Target, a UBL3-like ubiquitin domain-containing protein from Trebouxiophyceae (possibly just one domain of it): MGANEVAVRFRHTCGVDSGPYPFPLAASISSLKEKLLAEWPAEGPLAGERPASVAEIKLICSGKFLENNVVLGSLKHVLGEPGSDVVVTMHVVLRPPLPAKAPAAPKAKEPESKSCCCIS

Starting nanobody, numbered sequentially rather than by an antibody scheme: QVQLQESGGGLVQAGGSLRLSCAAAGRTDSISIMGWFRQAPGKEREFVGTMNWAGGSTYYADSVKGRFIISRDNAKNTVYLQMNSLKPEDTAVYYCAALVGDLDSGEDISYWGQGTQVTVSS

The predicted pose of the binder on its target:
Amino acid sequence: MGANEVAVRFRHTCGVDSGPYPFPLAASISSLKEKLLAEWPAEGPLAGERPASVAEIKLICSGKFLENNVVLGSLKHVLGEPGSDVVVTMHVVLRPPLPAKAPAAPKAKEPESKSCCCIS
Amino acid sequence: QVQLQESGGGLVQAGGSLRLSCAAAGRTDSISIMGWFRQAPGKEREFVGTMNWAGGSTYYADSVKGRFIISRDNAKNTVYLQMNSLKPEDTAVYYCAALVGDLDSGEDISYWGQGTQVTVSS
Repeated sequence: MGANEVAVRFRHTCGVDSGPYPFPLAASISSLKEKLLAEWPAEGPLAGERPASVAEIKLICSGKFLENNVVLGSLKHVLGEPGSDVVVTMHVVLRPPLPAKAPAAPKAKEPESKSCCCIS
Repeated sequence: QVQLQESGGGLVQAGGSLRLSCAAAGRTDSISIMGWFRQAPGKEREFVGTMNWAGGSTYYADSVKGRFIISRDNAKNTVYLQMNSLKPEDTAVYYCAALVGDLDSGEDISYWGQGTQVTVSS
């Protein structure tokens, strides 16, 4: 409700909405994704769709994909006047995970007796 | 870098159909999601639909659901927007967009085409 907050509703591809949740205008898009993941329902139509990380969550608002470092308050044309009771709707699309960078590859040769089970 | 080029726009009568194409070139192997957006005169750009590049699942805005179909050509890096039962309110410049993964940061980068005009006359 405060003058520095806005309510955001997340609309999922299956047609179910999450929220609305309040966010400060200073919040980043990445923090919106963190909240969405933290509040992901354990039951219902979304339960089997829970992403593994925020990197899989893509938000669409204002006719564009929103980048993680965008600050919520910078979207003023979509959000209306700050501090109002306006609820902003964002579409949630789950993208496939990015190909992993090679993890910090172990420099040591794994002696790998445990992976003997991977005899092909 | 990804370059996108839309084509297939034009003038069509209400109730008619058009198929738009979006040809992707460059480093297309990192595309994760393709999207269609549109901007009518005097209005802000709006979401039309997306296709997840892996698996091909689609998602549409309510205003076009059931009338528009996104597909891709497996032999080409081309995505289509089949627009059926067109209405005058579908008149807009249609844009193709691609989300491409950045392996270093784990962030996507959005690339956009130049747009193609669709005009639906009554």

The site spans the target's strand residues K58, I60, H91 and V93, its loop from G63 to N68, and the stretch around R95. All structures here, and every gain, loss or tie, come from computation rather than measurement. Each mutant is built on and compared with the reference, the best design so far.

Q: What do L103→W and S110→G do? These CDR3 residues only graze target P99 and F65, respectively.

A: Predicted binding is much weaker, and the mutant cannot be placed reliably. Such light contacts do not explain it, though tryptophan's bulk or glycine's flexibility might unsettle the loop.

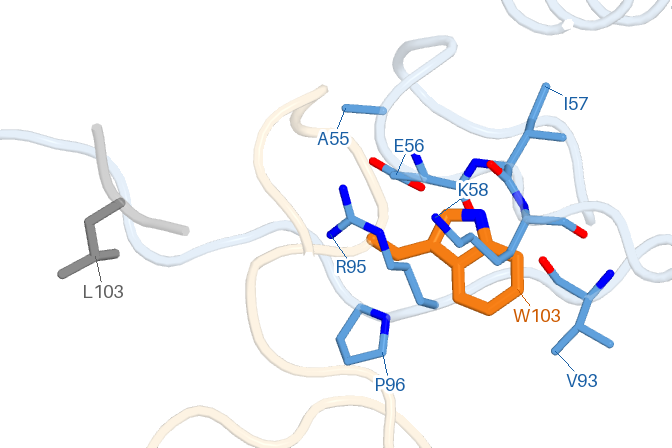
L103→W near target K58, V93 and R95, with the old side chain gray, the new one orange and the target blue. Each close-up shows one of several predicted models, with close polar atoms joined by dashes; the description keeps to bonds found in a majority of the models.

Q: How about I33→V with Y59→I? In CDR1, I33 rests against target F65, V93 and R95. In CDR2, Y59 lies against target T13 and H91, hydrogen-bonding to the latter.

A: The pair is expected to hurt badly. No dependable pose emerges. Both side chains shrink, and isoleucine cannot make tyrosine's hydrogen bond, so either could be responsible.

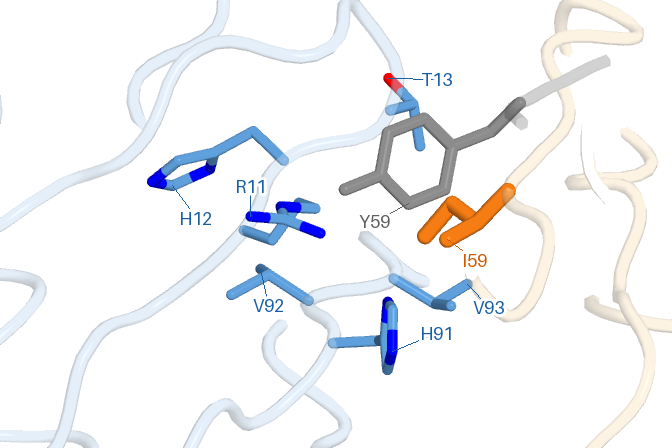
Y59→I beside target T13 and H91.

Q: S32 in CDR1 touches target R95, while D104 in CDR3 has no lasting partner. What follows from S32→Y and D104→E?

A: Predicted binding is far weaker. Y32 still meets R95 and E104 stays unengaged, so the contacts leave the loss unexplained.

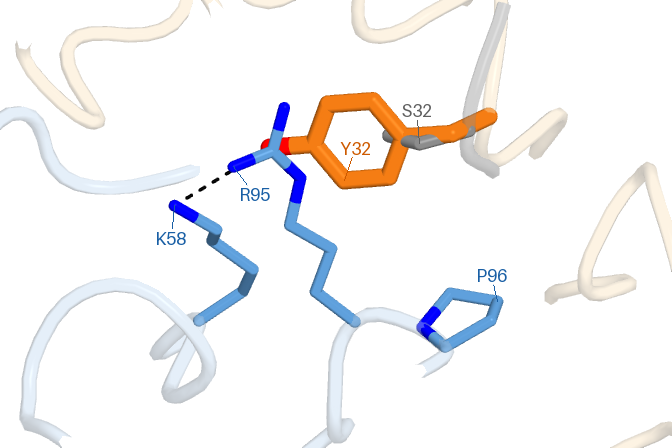
S32→Y near target K58, R95 and P96.

Q: What about L99→Y and D108→E in CDR3? L99 sits against target K58 and F65, and D108 forms a salt bridge with target R95.

A: These swaps are expected to hurt considerably. The binding arrangement becomes uncertain. The charge is preserved, so the larger ring or longer acid may simply fit poorly.

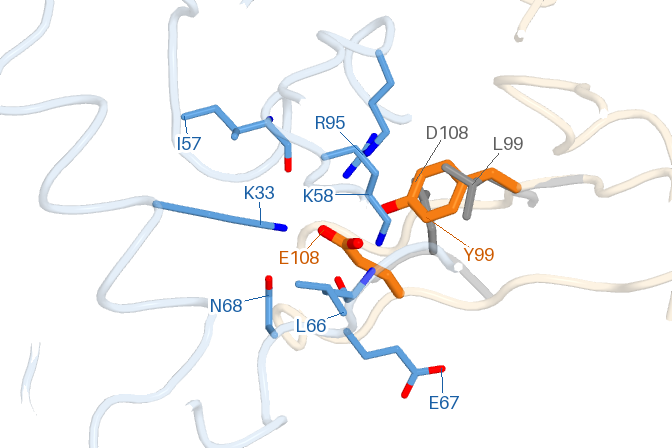
L99→Y and D108→E near target K58, N68 and R95.

Q: And L99→I with S110→T, where the leucine contacts target K58 and F65 and the serine skims F65?

A: Predicted binding is essentially unchanged. I99 keeps F65 but loses K58, T110 brushes F65 and E67, and binder L103 gains target L98. Modest changes of shape seem tolerable, but the reference stays.

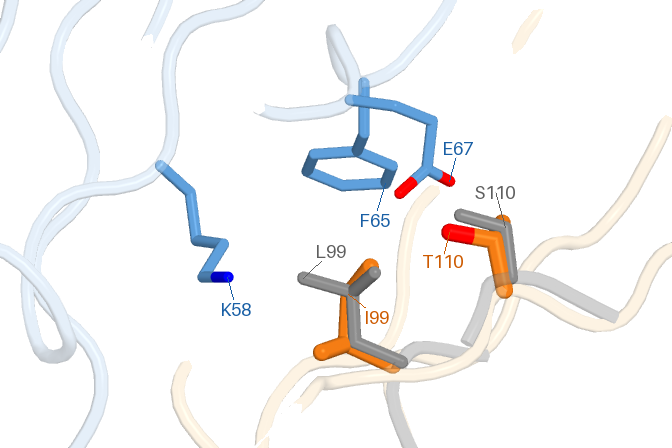
L99→I and S110→T with target K58, F65 and E67.

Q: In CDR2, N52 hydrogen-bonds to the backbone of target L94 and touches P96, which A54 also grazes. How do N52→Y and A54→S fare?

A: Predicted binding is much weaker. Y52 retains both contacts and adds target V93, S54 loses its light touch, and binder L103 reaches target L98. Nothing here clearly accounts for the drop.

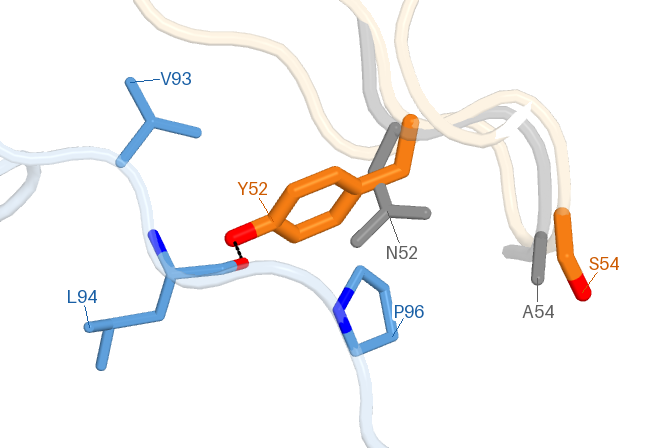
N52→Y and A54→S by target V93, L94 and P96.

Q: What if T50→Y accompanies Y59→I in CDR2? T50 leans on target F65, and Y59 on T13 and H91.

A: The combination is expected to hurt severely, and yields no trustworthy pose. A ring at 50 might crowd the interface, while the bond from 59 to H91 is again impossible.

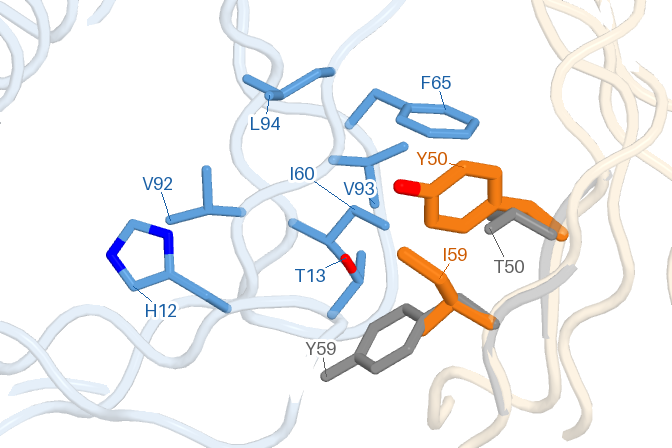
T50→Y and Y59→I near target T13, I60 and F65.

Q: S32 contacts target R95, and Y59 bonds to target H91. What comes of S32→D with Y59→L?

A: Predicted binding is far weaker. D32 gains a salt bridge to R95, and L59 still touches T13 and H91 but makes no hydrogen bond. That lost bond may matter more than the new charge pair.

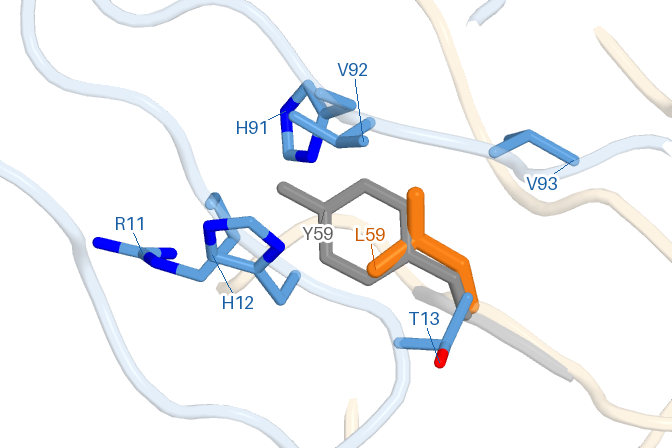
Y59→L next to target T13 and H91.

Q: Y59→F removes just the hydroxyl from the ring facing target H91, and D104→Y replaces a residue with no regular contact. What is the effect?

A: Together they are expected to hurt greatly. The pose is unresolved. The hydroxyl may be important, although the other mutant altering 104 also fares poorly.

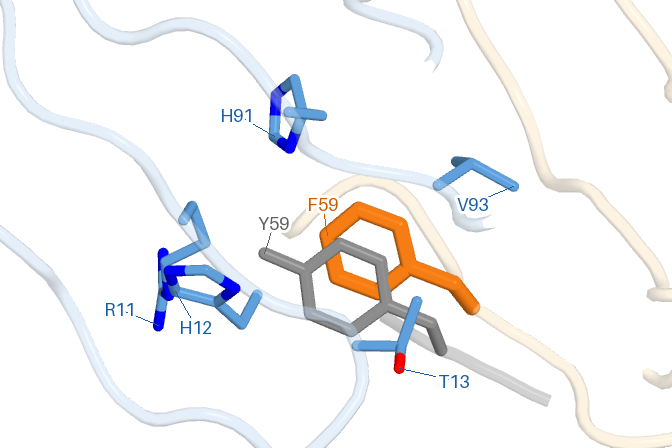
Y59→F alongside target T13 and H91.

Q: How does Y59→A with G106→M compare? Y59 meets target T13 and H91, while G106 in CDR3 skims target R95 and L98.

A: Once more, predicted binding is much weaker. A59 keeps only T13, M106 reaches target A55, and framework F37 loses target K64. Every replacement of Y59 gives up the H91 bond, a plausible common cause, though none is tested alone.

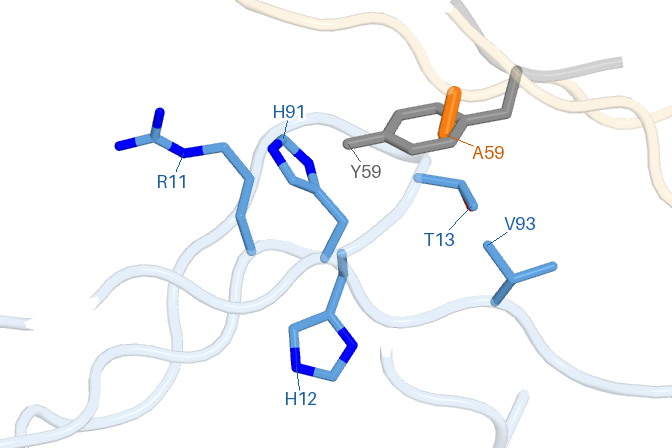
Y59→A near target T13 and H91.

Q: What happens with I109→K and S110→T in CDR3? I109 has no consistent target contact, and S110 lightly touches target F65.

A: Predicted binding is stronger, and this mutant becomes the reference. K109 and T110 both brush target E67, T110 still grazes F65, and binder L103 gains target R95. Lysine may complement the acidic E67. The earlier tie involving T110 also hints at K109, without isolating it.

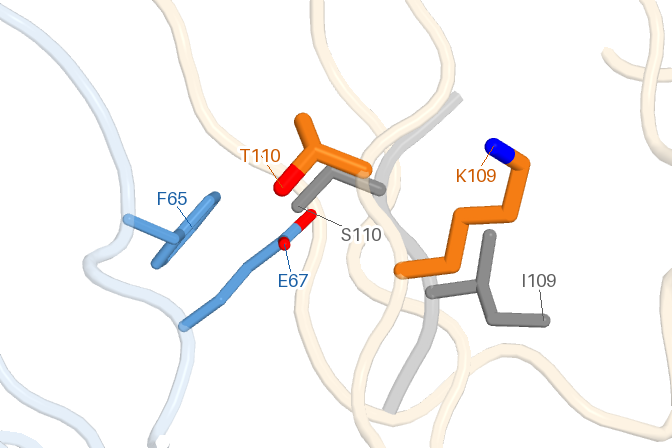
I109→K and S110→T beside target F65 and E67.

Q: On this reference, what do N52→R and L99→F bring? N52 engages target L94 and P96, and L99 touches K58 and F65.

A: They are expected to hurt a great deal, with no reliable placement. Arginine could be repelled by target R95, or bulk may be the trouble, since both positions also fare badly in mutants carrying tyrosine there.

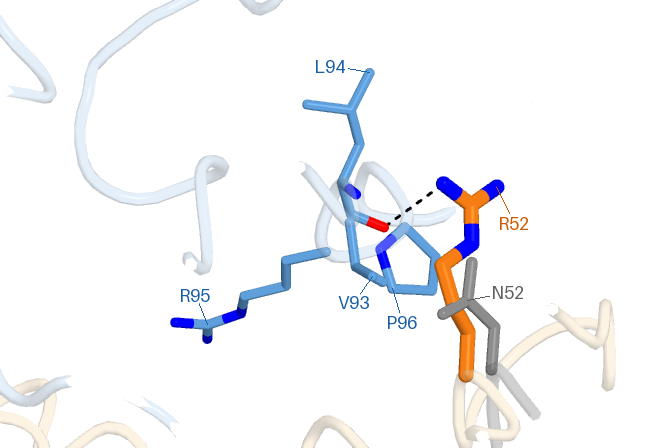
N52→R near target L94, R95 and P96.

Q: What about L99→A and G106→P? L99 lies against target K58 and F65, and the G106 backbone now hydrogen-bonds to target N68.

A: Predicted binding holds level, so the reference stays. A99 keeps only F65 and P106 disengages, while binder L103 loses target R95 and D108 loses its close contact with K58. Gains may compensate: binder I33 meets R95, A97 meets F65, and E44 forms a salt bridge with target K76. Leucine's bulk at 99 appears dispensable.

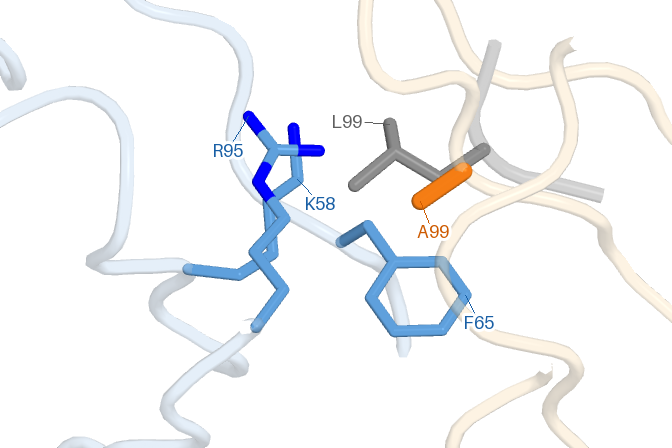
L99→A with target K58, F65 and R95.

Q: I33 touches target K58, F65 and V93, and L99 shares the first two. What results from I33→L with L99→D?

A: The pair is expected to help and is carried forward as the reference. L33 adds target R95, while D99 keeps its neighbours and forms salt bridges with K58 and R95. Binder T50 shifts from target F65 to V93, A97 gains F65, and D108 trades close contact with K58 for E67. An acid between basic residues is a likely benefit, though L33 may contribute.

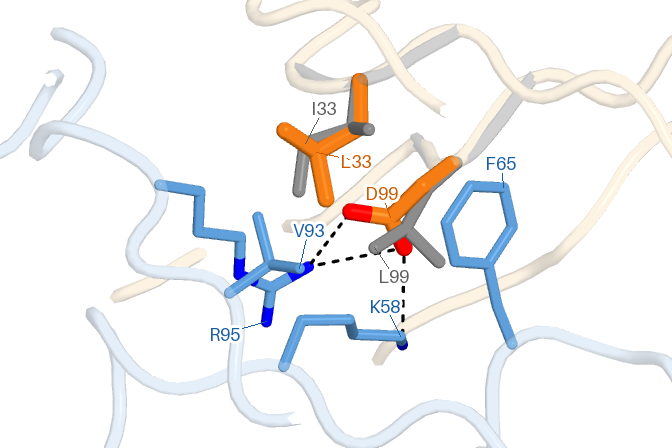
I33→L and L99→D among target K58, F65, V93 and R95.

Q: At the base of CDR3, A97 rests on target F65 and A98 grazes it. What do A97→G and A98→P do?

A: Predicted binding is much weaker, and no convincing pose is found. Glycine removes the methyl group facing F65, and proline may distort the backbone leading into the loop.

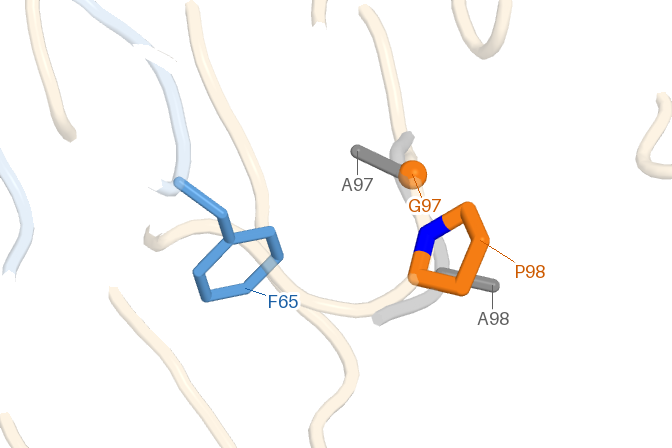
A97→G and A98→P near target F65.

Q: How do D108→S and T110→N fare? D108 forms salt bridges with target K58 and R95, touches E67 and bonds to the N68 backbone. The T110 backbone bonds to target E67.

A: Predicted binding is weaker. S108 has only a hydrogen bond to K58, while N110 bonds to E67 and the F65 backbone. These neutral bonds probably cannot replace the salt bridges.

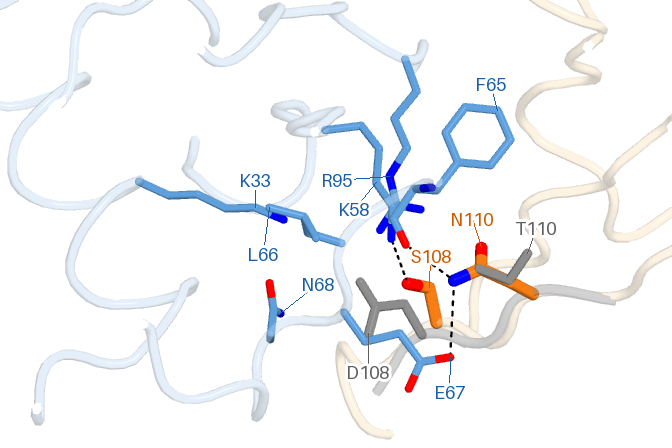
D108→S and T110→N near target K58, F65, E67 and R95.

Q: What about D102→W and G106→S in CDR3? D102 has no stable partner, and G106 bonds to target N68.

A: Predicted binding is about the same, leaving the reference in place. W102 lies along target P99, K101 and A102, binder L103 makes a backbone bond with P99, and binder S32 and A54 gain target P96. However, S106 and D108 both lack the former bonds to N68, so gains and losses may cancel.

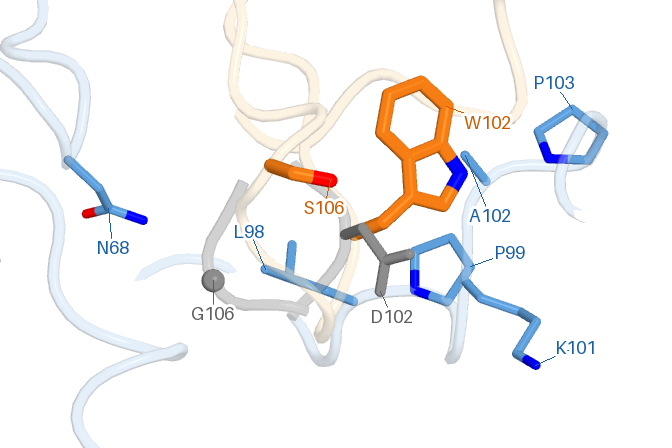
D102→W and G106→S near target N68, P99, K101 and A102.

The best design overall carries I33→L, L99→D, I109→K and S110→T. Its interface is confidently modelled, and its predicted binding is much stronger than at the start.

Final sequence: QVQLQESGGGLVQAGGSLRLSCAAAGRTDSISLMGWFRQAPGKEREFVGTMNWAGGSTYYADSVKGRFIISRDNAKNTVYLQMNSLKPEDTAVYYCAADVGDLDSGEDKTYWGQGTQVTVSS

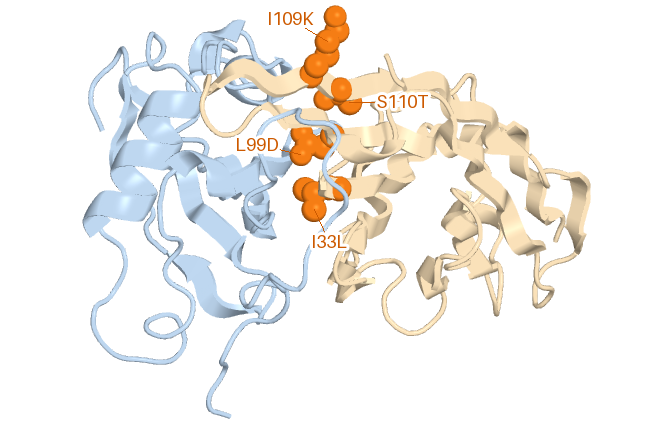
The final complex, with the target pale blue, the binder pale orange and the changed side chains as orange spheres.

Q: What does this target want from a binder?

A: The predictions favor nonpolar cover for target I60, F65 and V93, supplied by binder L33, F37, F47, T50 and A97. Framework R45 bonds to the target's G63 backbone, and W112 lies against K64. They also favor short acids at binder 99 and 108 facing target K58 and R95, tyrosine at 59 bonding to H91, and lysine and threonine at 109 and 110 near E67.

The modelled results argue against replacing Y59 or D108, putting rings at 50 or 99, enlarging 52 or 103, or placing glycine and proline at the base of CDR3. Extra contact with the target beyond P99 brings no net predicted gain. Because the swaps all come in pairs, each single-position preference remains an inference.